A binder for this site on a Geobacteraceae response regulator receiver protein had to reconcile several kinds of chemistry: an acidic stretch with exposed backbone, hydrophobic patches on helices and loops, and scattered arginines. All structures and binding effects described here were computed, not measured.

Target sequence: MARILLIDDDPQVRTVLKGFLQIGGHRVIEAENGRQGQRRLLDEQVDLVITDIVMPESDGFEVIMSSARKDSSLKIIAITGGSPNLTQQTLLTIAQRMPVSKVLAKPVTCEVLLTAVQDALAATAPQQLL

Starting antibody Fv, numbered sequentially along each chain: VH: QVQLVQSGAEVKKPGSSVKVSCKASGGSFSSSRIHWVRQAPGQGLEWIGRIFPSDGYTNYNQKFKGRATITADKSTSTAYMELSSLRSEDTAVYYCARGESGFDFSFAYWGQGTLVTVSS VL: QIQLTQSPSSLSASVGDRVTITCSASSSVFGVYWYQQKPGKAPKAWIYYTDLLHSGVPSRFSGSGSGTDYTLTISSLQPEDFATYYCQQLFEGQLTFGGGTKVEIK

This is the structural model for those sequences.
Amino acid sequence: MARILLIDDDPQVRTVLKGFLQIGGHRVIEAENGRQGQRRLLDEQVDLVITDIVMPESDGFEVIMSSARKDSSLKIIAITGGSPNLTQQTLLTIAQRMPVSKVLAKPVTCEVLLTAVQDALAATAPQQLL
Amino acid sequence: QVQLVQSGAEVKKPGSSVKVSCKASGGSFSSSRIHWVRQAPGQGLEWIGRIFPSDGYTNYNQKFKGRATITADKSTSTAYMELSSLRSEDTAVYYCARGESGFDFSFAYWGQGTLVTVSS
Amino acid sequence: QIQLTQSPSSLSASVGDRVTITCSASSSVFGVYWYQQKPGKAPKAWIYYTDLLHSGVPSRFSGSGSGTDYTLTISSLQPEDFATYYCQQLFEGQLTFGGGTKVEIK
């Protein structure tokens, strides 16, 4: 159905989210950090990026800004659970100002994720929030 | 509390090198990004580069092309910036700075600064 | 590499004045970050993502802008606001500062 780049530094979370996307019939390309994600975008055809915002080896907002500038047709979903020093609400507020189709709060269910993916790919009404 | 403590002031001759240290405490060093910024007397802020301590990845301002080397030692939570082939124009206060964990673009934490004086 | 041009480079204003500082980018960015610096001190993070105030920043400060054009505004200048203000951006691993705007008391 779609080719989805999934960027998350937590291998357990990444495995779960990959499984959800595969249930939706999508092909998943994995990356452990934003730098690997950017290399995947150069090497692969990608319809949608799903990225964690807070990652130790990369900056999810830097990934979002760089990806959107290089390809304005690329759909982006941001995911955040917060960080030790910034609340989830603060991160959601910042992320909603980015060029993304949706912002999702962790934990993400299969239904929430697949609905967000469907809406992003269809370019439908933008505000089907969490 | 994140705290960044830098090494002391240095006086150098043209053509030599300087290595400034920045010891971090009170936060996760591995999940941070350490930036180096300098400020010449009466001048603005100038970014030198950054390091990701987790894997040693760096980015440099093109202006410092081959002269600046930024390193990190995770075991001591210390970042270093070395500037070689010093000139009088390199006289400045050198800062290390970082943002919150996982962020790299709003520096909430700054070292006290290290004055480097290059005189002949 | 994206260049940031601040204007004016300095200004003199009276307590109570409305002060506006501009930051223009050489190509479009998704926001800028503002710092306040007083003489002899390290800069302080002031505004992030164009218009979000850092903790402890007085509400008389605001930010606005999009694309290439950004502003910092002080609605009623106070004695403690005399400082130099810098804008900053980060894009594709390259960070740049504006040249700074020095705000002085008249």
């Amino acid at each position: 159905m779609a080719r989805i780049l999934l960027i998350d530094d937590d291998p357990q979370v990444r495995t779960v989210l990959k499984g959800f996307l595969q249930i939706g019939g999508h092909r998943v390309i994995e990356a452990e950090n934003g730098r690997q994600g950017q290399r995947r975008l150069l090497d692969e055809q990608v319809d949608l990026v799903i990225t964690d915002i807070v990652m130790p080896e990369s900056d999810g907002f830097e990934v979002i800004m760089s990806s959107a500038r290089k390809d304005s047709s690329l759909k982006i979903i941001a995911i955040t659970g917060g960080s030790p020093n910034l609340t989830q609400q603060t991160l959601l507020t910042i992320a909603q100002r980015m060029p993304v189709s949706k912002v999702l709060a962790k934990p993400v269910t299969c239904e929430v994720l697949l609905t967000a993916v469907q809406d992003a790919l269809a370019a439908t009404a933008p505000q089907q929030l969490l | 509390q994140v705290q960044l403590v830098q090494s002391g002031a240095e006086v150098k001759k043209p053509g030599s090198s300087v290595k400034v240290s920045c010891k971090a405490s009170g936060g996760s060093f591995s999940s941070s990004r350490i930036h180096w910024v300098r400020q010449a007397p009466g001048q603005g802020l100038e970014w030198i580069g950054r390091i990701f301590p987790s894997d040693g990845y760096t980015n440099y301002n093109q202006k410092f092309k081959g002269r600046a080397t930024i390193t990190a030692d995770k075991s001591t939570s210390t970042a270093y910036m070395e500037l070689s082939s010093l000139r009088s124009e390199d006289t400045a206060v050198y800062y290390c700075a970082r943002g919150e964990s996982g962020f790299d673009f709003s520096f909430a934490y700054w070292g006290q600064g290290t004055l480097v004086t290059v005189s002949s | 590499q994206i260049q940031l041009t601040q204007s004016p480079s300095s200004l003199s204003a009276s307590v109570g004045d409305r002060v506006t500082i501009t930051c223009s980018a050489s190509s479009s960015v998704f926001g800028v970050y503002w710092y306040q610096q007083k003489p002899g001190k390290a800069p302080k993070a002031w505004i992030y993502y164009t218009d979000l105030l850092h903790s402890g920043v007085p509400s008389r400060f605001s930010g606005s802008g999009s694309g290439t054009d950004y502003t910092l505004t002080i609605s009623s200048l106070q004695p403690e606001d005399f400082a130099t203000y810098y804008c900053q951006q980060l894009f594709e691993g390259q960070l740049t500062f504006g040249g700074g705007t020095k705000v002085e008391i008249k």

In the starting model, heavy-chain Arg33 hydrogen-bonded to the target's Met55 and Ser58 backbone. Light-chain Phe30 and Tyr49 covered hydrophobic surface, while heavy-chain Asp55 and light-chain Asp51 paired with target Arg35 and Arg97, respectively.

The first candidate carried heavy-chain Ser101→Pro and Phe103→Leu, and predicted affinity rose. The proline's backbone hydrogen-bonded to target Ser83, while the leucine kept target Leu86 but gave up Phe61 and Leu91. Proline may have stiffened the loop usefully, though neither edit was isolated. This became the working design.

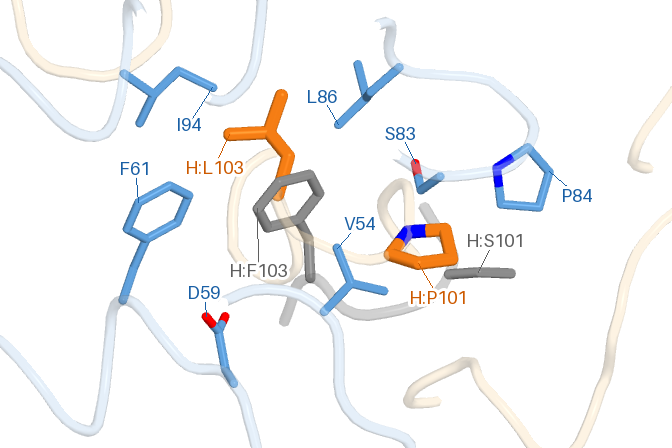
Heavy-chain Ser101→Pro and Phe103→Leu near target Phe61, Ser83 and Leu86, with old side chains gray, new ones orange and target residues blue. The close-ups each come from a single predicted structure, whose polar contacts are dashed; the text follows the consensus of the predictions, so the two can differ.

Heavy-chain Arg33→Leu and Phe105→Glu, with light-chain Tyr49→Gln and Asp51→Trp, were predicted to destabilize the complex severely. The arginine's bonds to the target backbone disappeared, as did the salt bridge to target Arg97. The new glutamate sat beside target Asp59 and Glu62, where it was probably repelled.

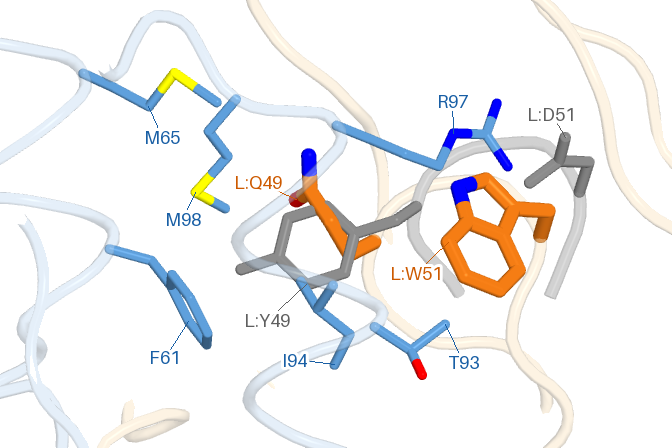
Light-chain Tyr49→Gln and Asp51→Trp near target Ile94, Arg97 and Met98.

A candidate combining heavy-chain Arg33→Thr, Tyr57→Ser and Pro101→Val with light-chain Phe30→Val scored far below the working design. It could not be placed reliably on the target. The replaced residues had supplied backbone hydrogen bonds and aromatic packing, so several supports may have gone at once.

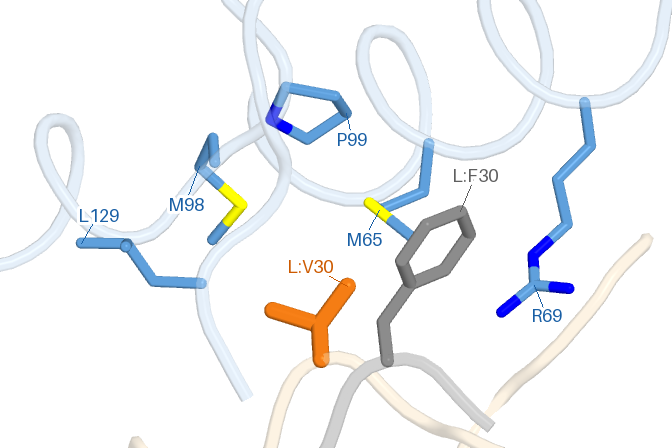
Light-chain Phe30→Val near target Met65, Arg69 and Pro99.

With heavy-chain Tyr57→Pro and Glu100→Leu, predicted affinity fell sharply. The tyrosine had rested on target Arg35, and the glutamate had made a hydrogen bond to target Asn85 that a leucine side chain cannot make. The new model was too uncertain to interpret.

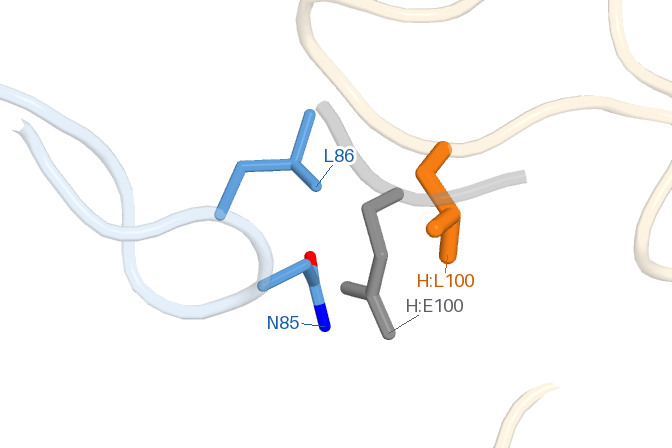
Heavy-chain Glu100→Leu beside target Asn85 and Leu86.

Heavy-chain Pro101→Leu and light-chain Asp51→Ile made the modelled interaction much weaker. The leucine touched target Pro56 but lost the bond to Ser83. The isoleucine lay against target Arg97 without balancing its charge as aspartate had, a plausible cost.

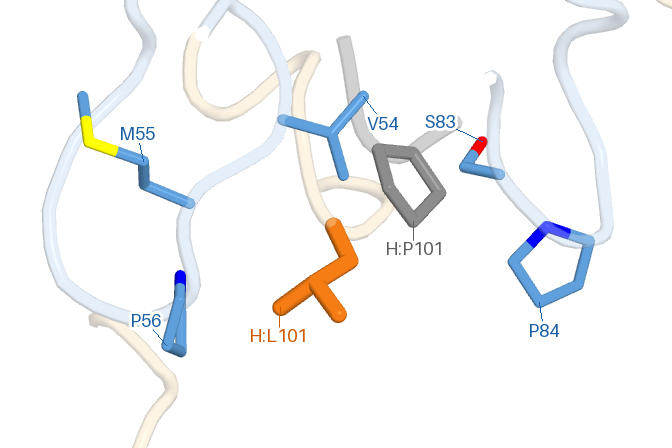
Heavy-chain Pro101→Leu near target Val54, Pro56 and Ser83.

Heavy-chain Asp104→Ser and light-chain Glu92→Ser were expected to hurt binding. The first replaced a like-charge encounter with target Asp59 by a hydrogen bond, and the second gained a bond to target Arg69. Both looked favorable locally, but heavy-chain Arg33 lost its bonds to target Met55 and Pro56, which may have offset them.

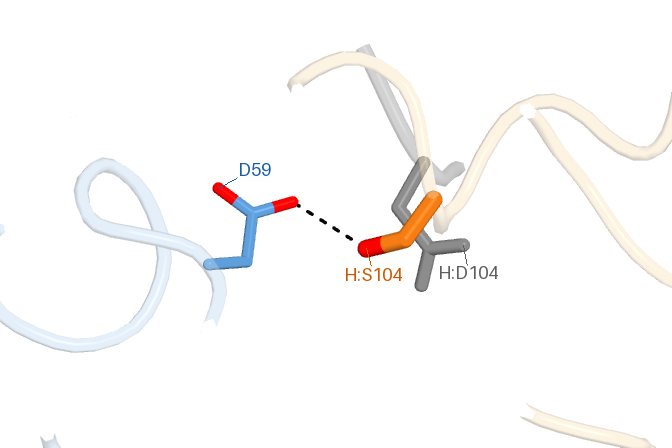
Heavy-chain Asp104→Ser beside target Asp59.

Heavy-chain Phe52→Gln and light-chain Phe91→Asp left predicted affinity about level and were not kept. The glutamine bonded to the target's Pro56 backbone, and the aspartate added a salt bridge to target Arg69. These polar contacts appeared to be worth roughly as much as the aromatic packing they replaced.

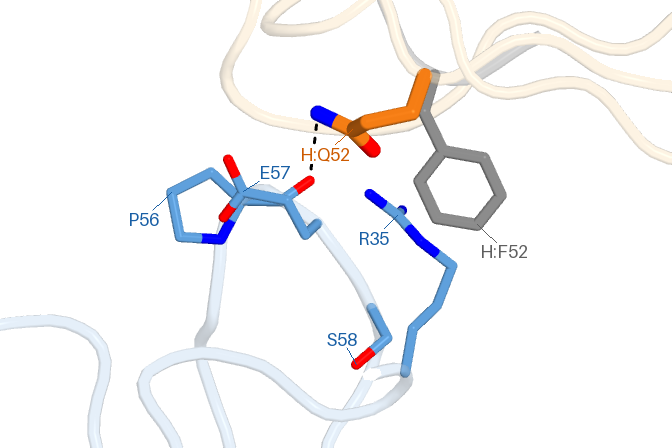
Heavy-chain Phe52→Gln near target Pro56 and Glu57.

Heavy-chain Arg33→Tyr and Tyr57→Asp, together with light-chain Tyr49→Val and Gly93→Ser, scored far below the working design. No dependable arrangement emerged. Losing the arginine's hydrogen-bond donors and the rings against target Arg35, Ile94 and Met98 may all have contributed.

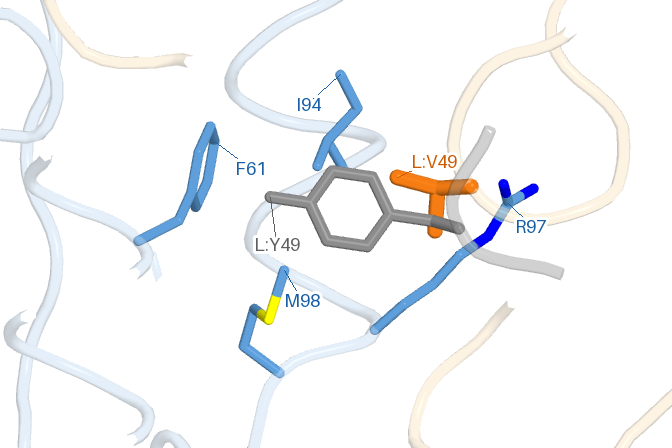
Light-chain Tyr49→Val near target Phe61, Ile94 and Met98.

The next candidate brought heavy-chain Ser31→Lys and Asp104→His with light-chain Phe30→Tyr and Phe91→Gly, and the modelled interaction got stronger. The binder shifted. The lysine reached target Pro56, and the histidine removed a negative charge beside target Asp59 while bonding to the Met55 and Pro56 backbone. Heavy-chain Arg33 left that backbone for a salt bridge with target Glu62. Both light-chain positions stopped packing against target Arg69, and the tyrosine added target Met98. Better charge matching may have helped, and all four edits entered the working design.

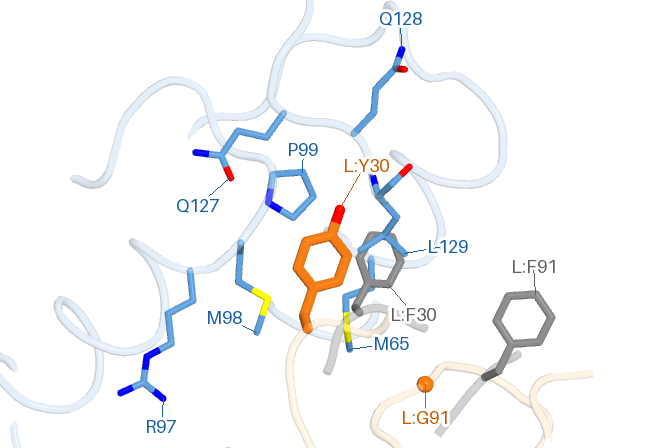
Light-chain Phe30→Tyr and Phe91→Gly near target Met65, Met98, Pro99 and Leu129.

Heavy-chain Phe52→Tyr, Glu100→Ser and His104→Ser, plus light-chain Tyr30→Phe, lowered predicted affinity. The bond to target Asn85 survived, but the histidine's broad hold on target Met55 through Asp59 narrowed to bonds with Asp59, and the light-chain ring lost target Leu129. Either loss could have mattered.

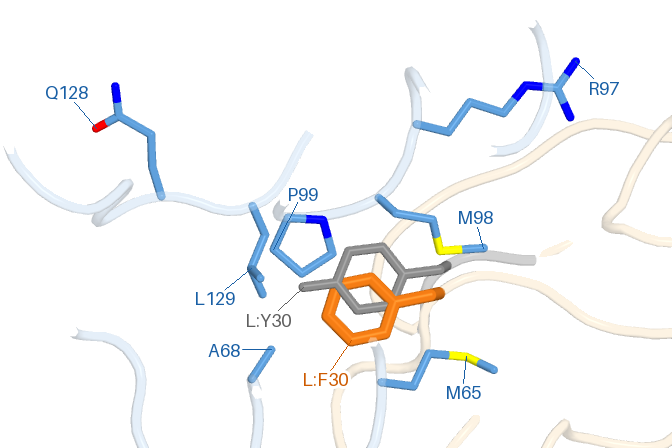
Light-chain Tyr30→Phe near target Met65, Pro99 and Leu129.

Heavy-chain Lys31→Glu with light-chain Tyr30→Phe, His54→Ala and Glu92→Asp was predicted to destabilize the complex greatly. The binder's placement was too doubtful to give contacts. The lysine had touched target Pro56, so the reversal may have brought unwelcome negative charge toward neighboring Glu57.

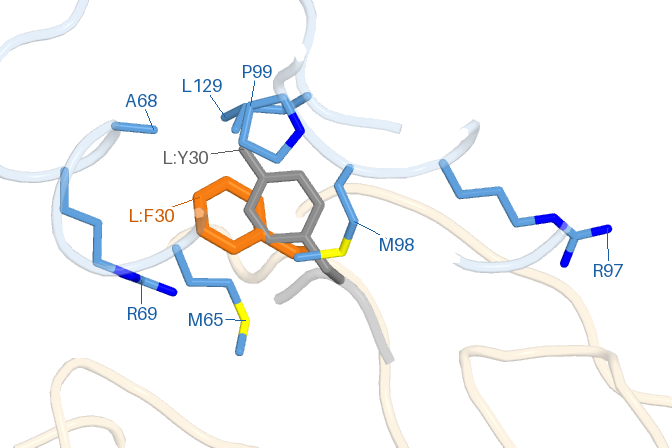
Light-chain Tyr30→Phe near target Met65, Arg69 and Met98.

Heavy-chain Phe52→Tyr, Pro53→His, Pro101→Leu and His104→Ser raised predicted affinity. The tyrosine added a hydrogen bond to target Glu62, which lost its pairing with heavy-chain Arg50, and the new histidine's backbone bonded to target Glu57. Leucine settled against target Val54, Met55 and Pro56, which proline had only grazed, while serine met target Asp59 and Phe61. Three of these edits had appeared in lower-scoring candidates, suggesting that their value depended on the accompanying changes. This became the working design.

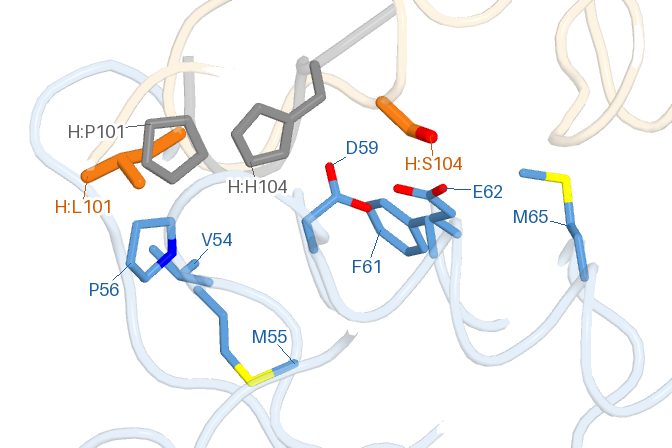
Heavy-chain His104→Ser and Pro101→Leu near target Val54, Pro56, Asp59 and Phe61, with the old binder laid onto the new pose.

After heavy-chain Tyr52→Leu and light-chain Tyr30→Pro, the modelled interaction was far weaker. Each tyrosine had combined broad packing with a hydrogen bond. The leucine retained only target Glu57 and the proline only target Met65, probably too little to replace the rings.

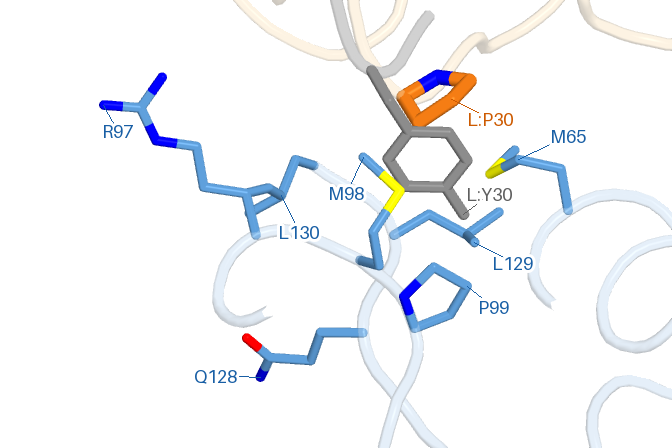
Light-chain Tyr30→Pro near target Met65, Pro99 and Leu129.

Heavy-chain Arg33→Thr and Gly102→Trp with light-chain Tyr30→Trp and Gly91→Ile scored below the working design. The former glycine positions gained packing, but the binder moved. Heavy-chain positions 33 and 52 lost their bonds to target Glu62, and the light-chain tryptophan missed target Pro99 and Leu129. The added bulk apparently did not compensate.

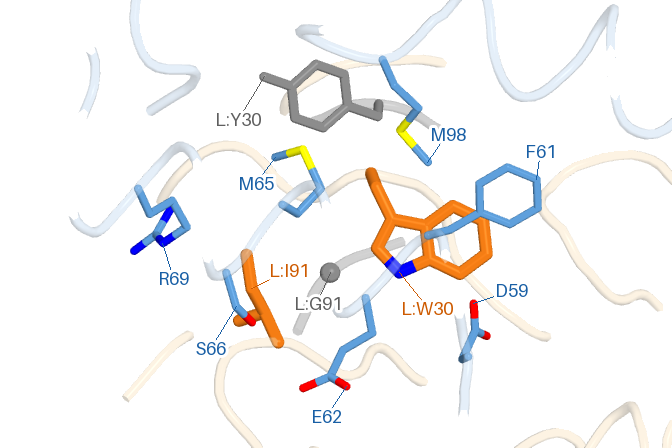
Light-chain Tyr30→Trp and Gly91→Ile near target Phe61, Met65 and Arg69.

Heavy-chain Ser32→Thr and Gly102→Leu with light-chain Ser27→Ala and Thr50→Val were expected to hurt considerably. The leucine reached target Ile53, Val54, Leu86 and Leu91, while the other edited positions made little contact before or after. Some packing slipped at heavy-chain Leu101 and light-chain Tyr49, but the contacts did not explain so large a drop.

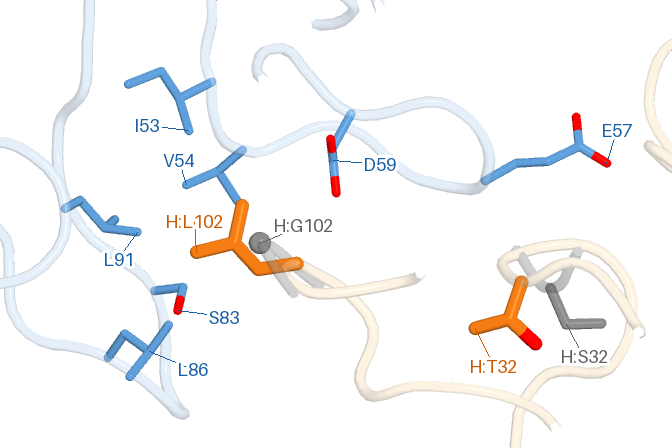
Heavy-chain Gly102→Leu and Ser32→Thr near target Val54, Glu57 and Leu86.

Heavy-chain Lys31→Arg and light-chain Glu92→Asp made little difference to predicted affinity. The arginine engaged target Pro56 and the Glu57 backbone, while the shorter acid lost its salt bridge to target Arg69. Gain and loss may have cancelled, and the working design stood.

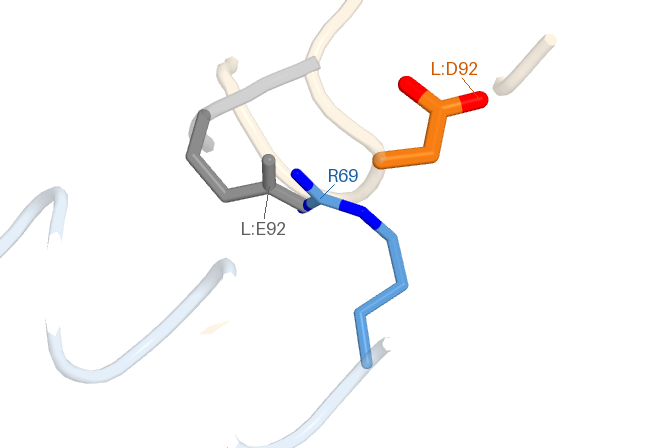
Light-chain Glu92→Asp beside target Arg69, with the old binder laid onto the new pose.

With heavy-chain Lys31→Ser and Leu101→Arg and light-chain Tyr30→Ile and Tyr49→Val, predicted affinity fell steeply. The serine made a backbone bond to target Glu57, and the arginine paired with target Asp9. The smaller light-chain residues, however, lost target Phe61, Pro99 and Leu129, which possibly outweighed those gains.

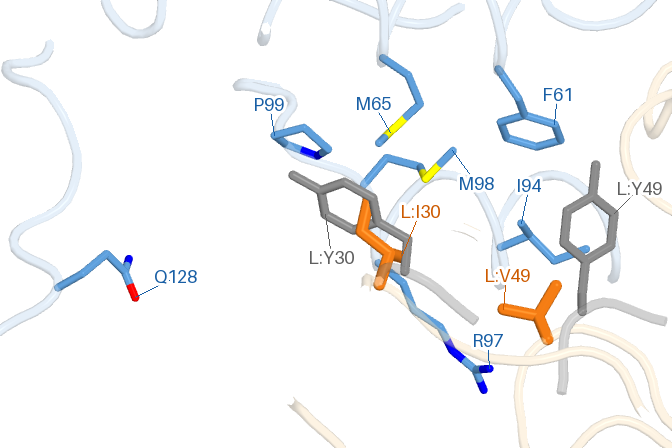
Light-chain Tyr30→Ile and Tyr49→Val near target Phe61, Met65, Ile94 and Met98.

The best design was the twelfth candidate, which scored far above the start and had a confidently modelled interface. Relative to the start, it carried heavy-chain Ser31→Lys, Phe52→Tyr, Pro53→His, Ser101→Leu, Phe103→Leu and Asp104→Ser, and light-chain Phe30→Tyr and Phe91→Gly.

Final sequences: VH: QVQLVQSGAEVKKPGSSVKVSCKASGGSFSKSRIHWVRQAPGQGLEWIGRIYHSDGYTNYNQKFKGRATITADKSTSTAYMELSSLRSEDTAVYYCARGELGLSFSFAYWGQGTLVTVSS VL: QIQLTQSPSSLSASVGDRVTITCSASSSVYGVYWYQQKPGKAPKAWIYYTDLLHSGVPSRFSGSGSGTDYTLTISSLQPEDFATYYCQQLGEGQLTFGGGTKVEIK

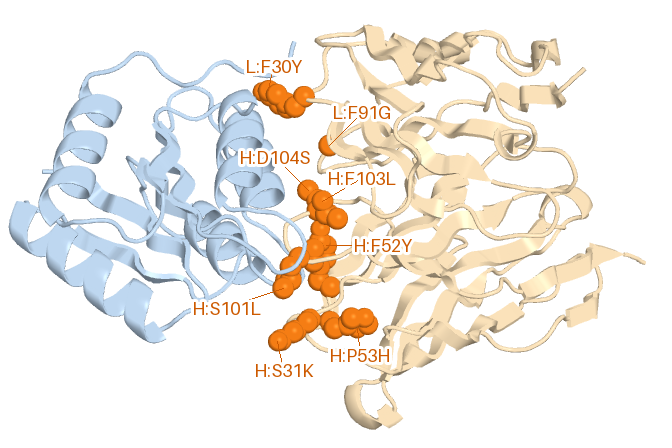
The whole final complex, with the target pale blue, the binder pale orange and side chains that differ from the start as orange spheres.

The predictions favored hydrogen-bond donors and positive charge against the target's acidic stretch, with heavy-chain Arg33 and Tyr52 at target Glu62, and heavy-chain Ser54 and the His53 backbone at target Glu57. They favored a neutral residue at heavy-chain 104, and leucines at heavy-chain 101 and 103 against target Val54 to Pro56 and Leu86, though only as parts of combinations. Light-chain Tyr30 and Tyr49 suited the hydrophobic surface around target Met65, Pro99 and Ile94. Acids belonged opposite arginines: heavy-chain Asp55 at target Arg35 and Arg39, light-chain Asp51 at target Arg97 and, apparently less critically, light-chain Glu92 at target Arg69.

Every candidate that replaced heavy-chain Arg33, Tyr57, Glu100 or Gly102, or light-chain Tyr30, Tyr49 or Asp51, scored lower, although none of those edits was tested alone. The predictions therefore argued against shrinking those tyrosines, adding acid near the target's acidic stretch, enlarging heavy-chain Gly102, or trading established contacts for a new one elsewhere.